Reshaping a nanobody against a halobacterial HTH domain

The surface this nanobody covers is part helix and part strand, with charged and aromatic side chains lying next to small hydrophobic ones. It belongs to a helix-turn-helix (HTH) domain protein from Halobacteria. All structures and outcomes here are computed, and none has been confirmed by experiment.

The target sequence: MSAELHRNDPTRTTQRDTATPGDCEAVLAALEDPDCRALLEATTDEALTAQELTERCDIPRSTTYRKVEQLTDAGLLEERVRISTNGKHASEYRRTFDDVTISLCESEGVTVGISRATASPATGD

The starting nanobody, numbered sequentially along the chain: EVQLVESGGGVVQPGGSLRLSCAASGSLSSFRYLQWYRQAAGIERELIATIISFGQTAYVDSVKGRFTISRDNSENTMYLQMNSLRAEDTGLYYCAASEREEAEPDLYWGQGTLVTVSS

Folding the sequences together gives this model.
């Protein structure tokens, strides 16, 4: 009987957090990029280091570092840092979102919504 | 080019506390990684604490719970609060900054500040 304080709708929703214009362009550029998409897919359920991403996604090391930074700056990956036993830091990256919604509105142009959608029964559209 | 200057080192008894500062000539906010290293006599410099631009921190086990890294972008300064100091914490302490993880070998370094923990 604890849910009366918050009203979270567990049903499927198209609700999204609208990004600012600059953030919108960054998100769209990332989603257009096949390397960025592969990185986002690989980090859906687990946090991975840049070395692990390089190997798993077959993306060159320097490209992986650049793209994870791009995705982190865009808010699509979260970075966690640890210090390894060899005395160097290592970052792990995990995808922050479940869904991205792209809308075209005459008054605002292209907008991007980023959300974590709660799973719900399929409606059959 | 960014210059880093450490200060706050000194002589302290076991169990004591000391706060190190790392001042930068350029903007610290432009570096993704800020770090503290220490070097005991005859040993390679070791990374002991890091803070990333998003605020997350990491520490080696030997200092975890005793040392706290922090940054103050308005003062353009990074700090290391050292509590419960032990004799093995004696050494030269360096601050470091880097723009990327892979630039680790080419970190920007300070000149170091000496910490001596002795009875």
């Amino acid at each position: 009987m604890s849910a009366e304080l918050h009203r979270n709708d567990p049903t499927r929703t198209t609700q999204r957090d609208t990004a600012t214009p600059g953030d919108c362009e960054a998100v769209l550029a990332a989603l257009e990029d096949p390397d960025c998409r592969a990185l986002l897919e690989a980090t859906t359920d687990e946090a991975l280091t840049a070395q692990e991403l390089t190997e798993r996604c077959d993306i060159p090391r320097s490209t992986t570092y650049r793209k994870v930074e791009q995705l982190t700056d865009a808010g699509l990956l979260e970075e966690r840092v640890r210090i390894s036993t060899n005395g160097k830091h290592a970052s792990e990256y995990r995808r922050t979102f479940d869904d991205v919604t792209i809308s075209l509105c005459e008054s605002e142009g292209v907008t991007v919504g980023i959300s974590r959608a709660t799973a719900s029964p399929a409606t059959g559209d | 080019e960014v210059q880093l200057v450490e200060s706050g080192g000194g002589v302290v008894q076991p169990g004591g506390s000391l706060r190190l500062s790392c001042a930068a000539s350029g903007s610290l906010s432009s570096f993704r990684y800020l770090q503290w290293y220490r070097q005991a006599a005859g040993i390679e410099r070791e990374l002991i604490a890091t803070i990333i631009s998003f605020g997350q921190t990491a520490y080696v086990d030997s200092v975890k719970g005793r040392f706290t890294i922090s940054r103050d972008n308005s003062e353009n300064t990074m700090y290391l609060q050292m509590n419960s100091l032990r004799a093995e914490d004696t050494g030269l302490y360096y601050c470091a900054a880097s723009e990327r993880e892979e630039a680790e070998p080419d970190l920007y370094w300070g000149q170091g500040t000496l910490v001596t923990v002795s009875s």

At the start, the binder's CDR1 loop meets target E69, D73, E79 and H89, CDR2 lies along target R80, V81 and R82, and CDR3 reaches target Y65 and S91. Each step mutates the parent sequence, meaning the best design so far, and is compared with it.

What does Q56L, in CDR2, do to complex formation? It is predicted to disfavour it. Binder Q56 rests against target R80 and V81 and hydrogen bonds to the V81 backbone. The variant cannot be placed reliably, but a purely hydrophobic side chain may be a poor partner for that polar backbone.

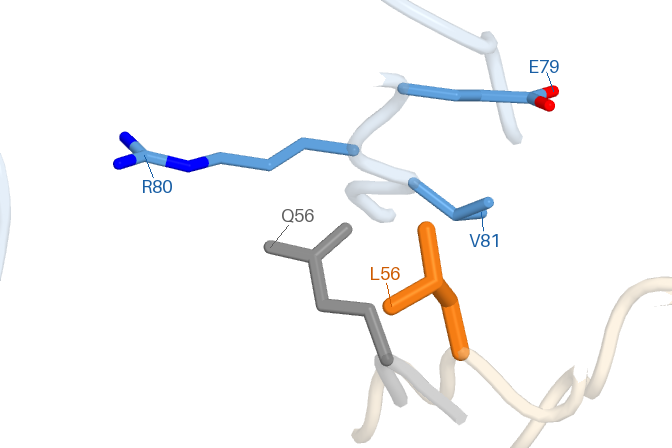
Q56L beside target E79, R80 and V81, with the old side chain in gray, the new one in orange and target residues in blue. Throughout, dashed lines are the polar contacts of just the one model drawn; the text follows the consensus of the predictions, so the two can differ.

Which way does predicted affinity move with Q56T? Sharply downward, with no dependable structure for the complex. Threonine is polar, so polarity alone is not enough here. Its branching close to the backbone may spoil the fit against target V81.

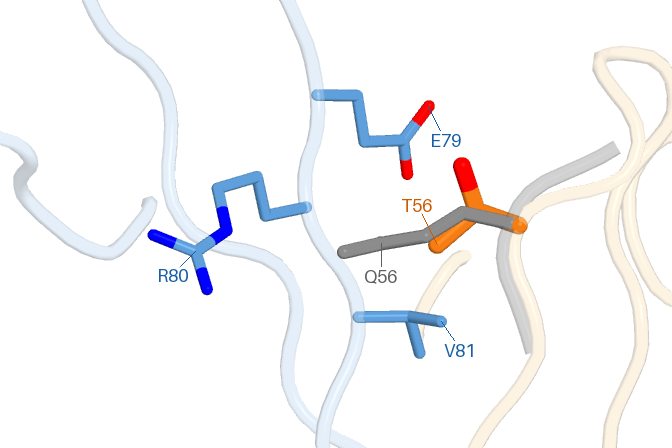
Q56T, laid onto the earlier design's pose, near target E79, R80 and V81.

Could Q56D cost the binder some of its modelled grip? No, the predicted grip tightens. Aspartate keeps the contacts with target R80 and V81, including the backbone hydrogen bond. It also brings a negative charge near R80, a plausible source of the gain. Q56D joins the parent sequence.

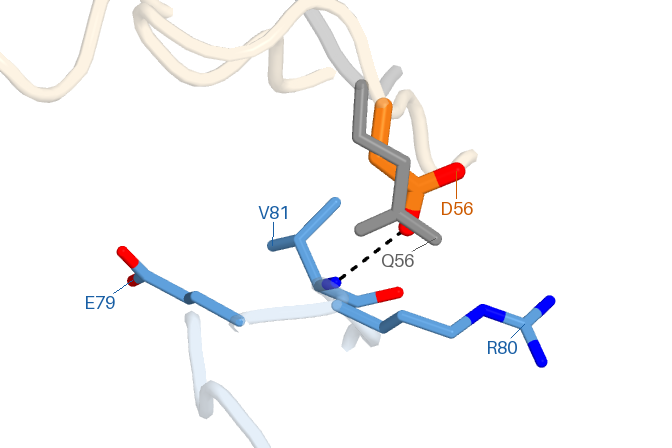
Q56D alongside target E79, R80 and V81.

Is the target expected to be bound less tightly after T50N in CDR2? Yes, far less tightly, according to the prediction. Binder T50 sits against target V81, and the variant has no trustworthy placement. Asparagine lacks threonine's methyl group, and its amide probably suits the hydrophobic valine less well.

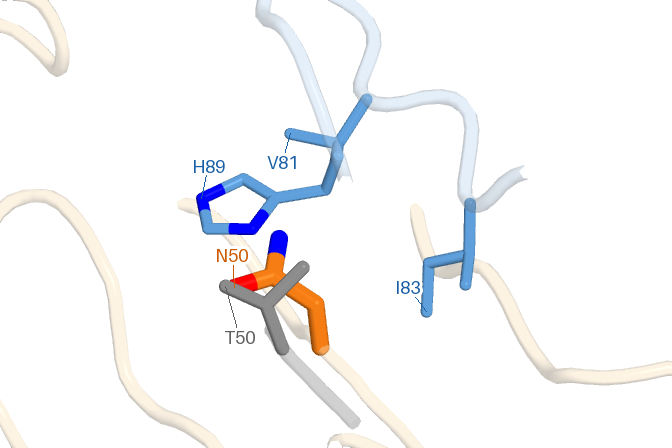
T50N with target V81, I83 and H89.

Does E99D+A103Y, in CDR3, improve predicted binding, or is it a liability? Neither, as it comes out about neutral. Binder position 99 loses a faint contact with target E69, while the new tyrosine settles against target R61 and Y65, where alanine had no consistent contact. Binder Y33 also stops packing against target E79. These changes may cancel, and the parent sequence stays as it is.

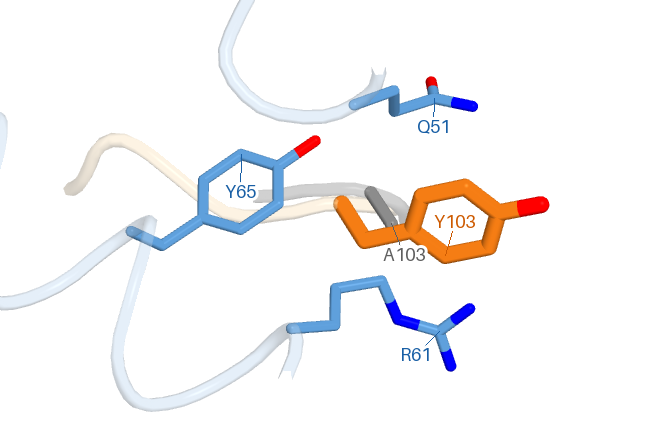
A103Y near target Q51, R61 and Y65.

Does Y33L, in CDR1, retain, exceed or fall short of the parent sequence's computed binding? It falls far short. Binder Y33 hydrogen bonds to target E79 and lies against both E79 and H89. Leucine has neither the hydroxyl nor the flat ring, which is the likely problem, although the variant's own contacts are uncertain.

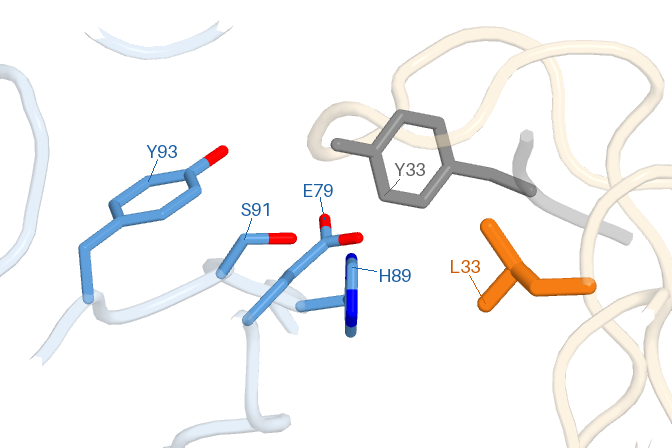
Y33L among target E79, H89, S91 and Y93.

How does complex formation respond to D56Y+T57N in CDR2? It is predicted to be strongly disfavoured, and no convincing arrangement emerges. A bulky ring replaces the aspartate beside target R80 and V81, whereas binder T57 only grazes V81 to begin with. That makes D56Y the likelier cause, but the pair does not separate them.

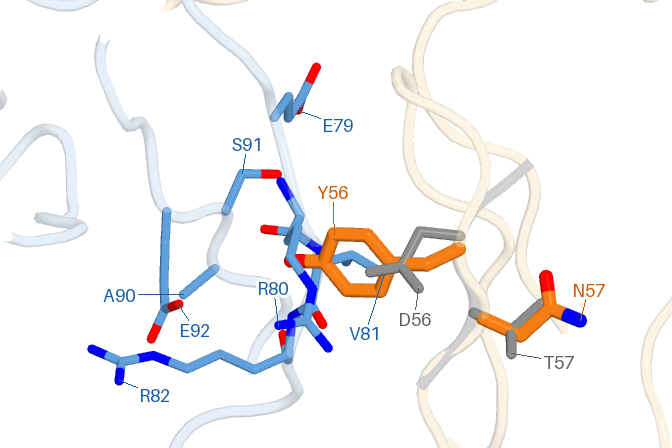
D56Y+T57N, laid onto the earlier design's pose, with target residues including R80, V81 and R82.

In which direction does E101L, in CDR3, send the predicted affinity? Downward. Binder E101 touches target Y65, H89 and S91 and hydrogen bonds to Y93 and the S91 backbone, despite lying near the like charge of target E79. Leucine keeps only the Y65 contact. Packing is also lost between binder Y33 and target E79, and between binder L47 and target K88. A large, branched hydrophobic group may sit awkwardly in this mostly polar spot.

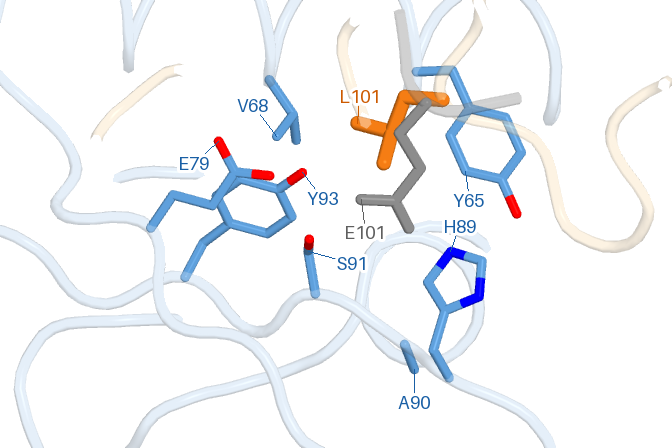
E101L with target residues including Y65, E79, H89, S91 and Y93.

Might F54N+A58Y, in CDR2, loosen the modelled grip? Yes, it loosens greatly. In the parent sequence, binder F54 leans on target T72, and binder A58 fits against target V81 and R82. Tyrosine may be too large for alanine's place, but with paired mutations and no reliable structure, neither can be assigned the loss.

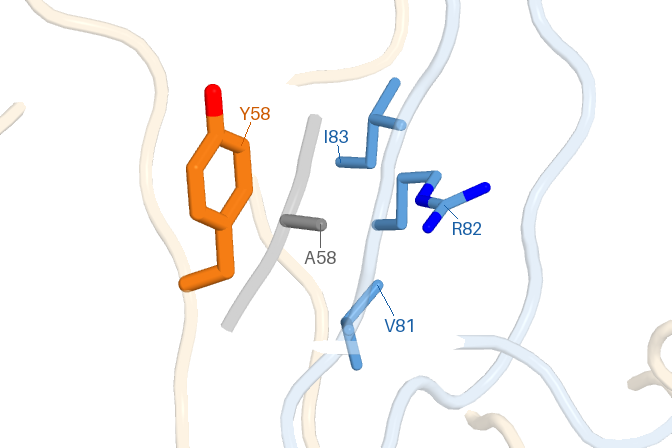
A58Y beside target V81, R82 and I83.

Will the target be held less tightly in the prediction after E102S in CDR3? No, more tightly. Glutamate and serine both just brush target Y65, and binder E101 loses its packing against target S91, so the contacts do not explain the gain. E102S is carried forward with Q56D.

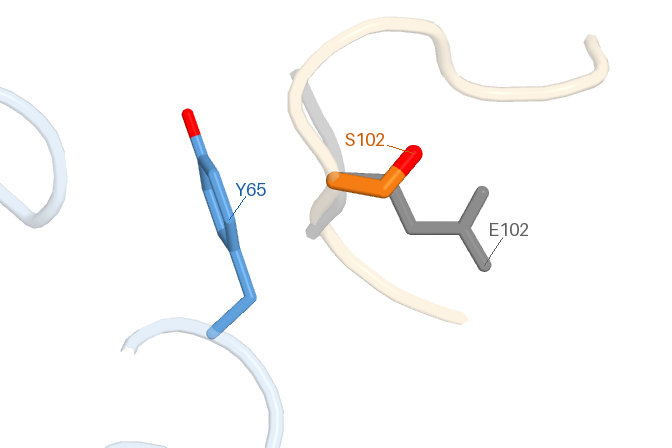
E102S next to target Y65.

Is R32N+S102L, spanning CDR1 and CDR3, a help or a liability for predicted binding? It is a serious liability, leaving no well-defined complex. Binder R32 forms salt bridges with target E69, D73 and E79, which neutral asparagine cannot make. Binder S102 hardly meets target Y65, so the lost charge is the more plausible cause, though leucine may contribute.

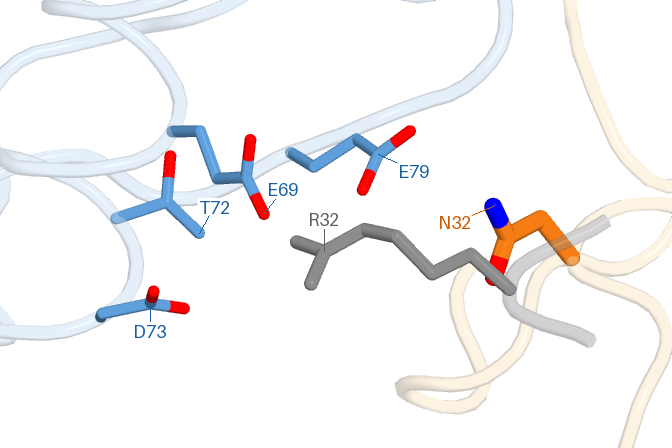
R32N with target E69, T72, D73 and E79.

Does F54S+E101P match, exceed or fall short of the parent sequence's predicted binding? It exceeds it. Binder position 54 gives up its packing against target T72 for a glancing contact with target E79. Proline rests on target E69, replacing glutamate's contacts with target Y65, S91 and Y93, and binder Q35 gains a hydrogen bond to target H89.

Removing a negative charge near target E79 without adding leucine's bulk may outweigh the lost hydrogen bonds, although neither mutation is tested alone. Both enter the parent sequence.

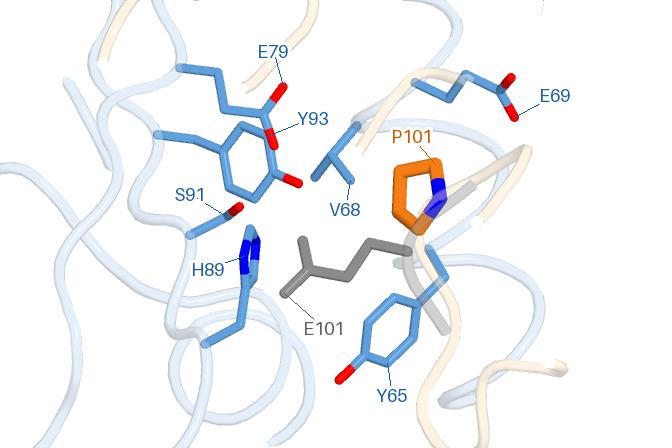
E101P with target residues including Y65, E69, E79 and H89.

What becomes of complex formation with R32S+I52L, in CDR1 and CDR2? It is predicted to be heavily disfavoured. Serine loses the salt bridges to target E69, D73 and E79, and binder Y33 loses its hydrogen bond and packing with E79. Leucine keeps isoleucine's contacts with target E79, R80 and V81, while binder T50 gains packing against target I83 and H89. The pattern points to the missing arginine without isolating it.

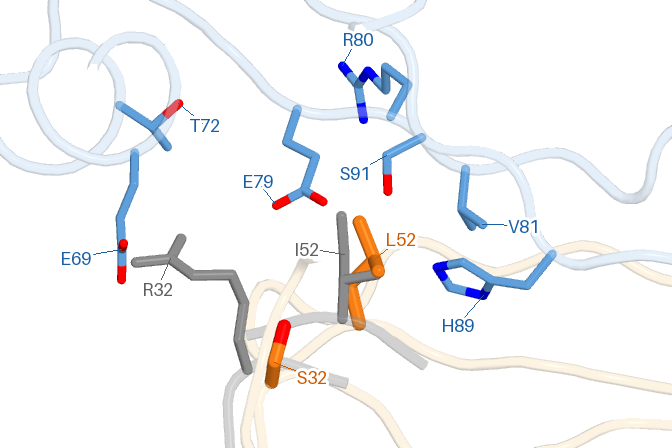
R32S+I52L with target residues including E69, E79, R80 and V81.

Where does the computed affinity go with I52Y? Steeply downward. Binder I52 nestles against target E79, R80 and V81, and a tyrosine ring probably needs more room than this strand allows. The variant's placement is too uncertain to confirm a clash.

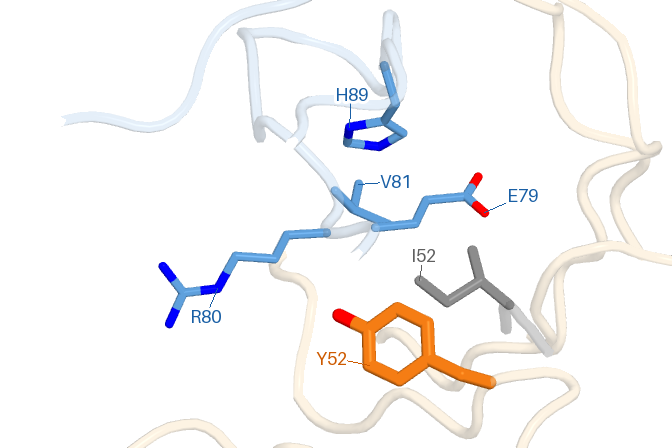
I52Y beside target E79, R80, V81 and H89.

Could P101N weaken the predicted grip? No, it stays about as before. Asparagine trades proline's contact with target E69 for packing against target Y65 and a hydrogen bond to target Y93. Meanwhile, binder R32 loses its salt bridge to target E79, and binder Q35 its hydrogen bond to target H89. The exchange appears even, and the parent sequence keeps proline.

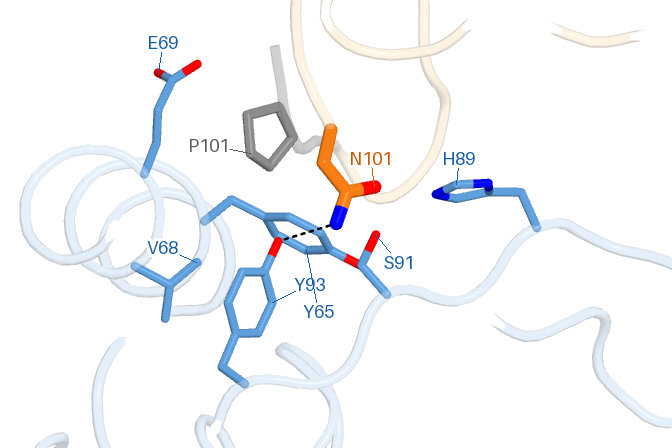
P101N with target residues including Y65, E69, H89 and Y93.

The best design in the series is F54S+Q56D+E101P+E102S, which is predicted to bind far better than the start and has a confidently modelled interface.

Its sequence: EVQLVESGGGVVQPGGSLRLSCAASGSLSSFRYLQWYRQAAGIERELIATIISSGDTAYVDSVKGRFTISRDNSENTMYLQMNSLRAEDTGLYYCAASERPSAEPDLYWGQGTLVTVSS

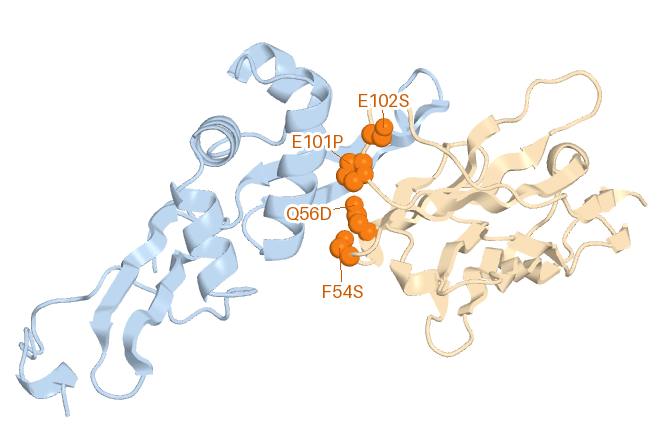
The whole final complex, with the target in pale blue, the binder in pale orange and the side chains that differ from the start as orange spheres.

Against this target, the predictions favour an arginine at binder position 32 to meet the acidic cluster of target E69, D73 and E79, with a tyrosine at 33 to engage target E79 and H89. Around target V81 they favour the binder's modestly sized T50, I52 and A58, plus an aspartate at 56 near target R80. Binder Q35 hydrogen bonds to target H89, and framework L47 and V60 cover target I83, though these positions are never varied. In CDR3, compact, uncharged residues fare best: proline or asparagine at 101, both seen only alongside binder S54, and serine at 102.

The binder substitutions to avoid, by the same predictions, are leucine at 33 or 101, asparagine at 50, tyrosine at 52, and leucine or threonine at 56. On the less direct evidence of paired mutations, it is also best to preserve the positive charge at 32 and keep large rings away from 56 and 58.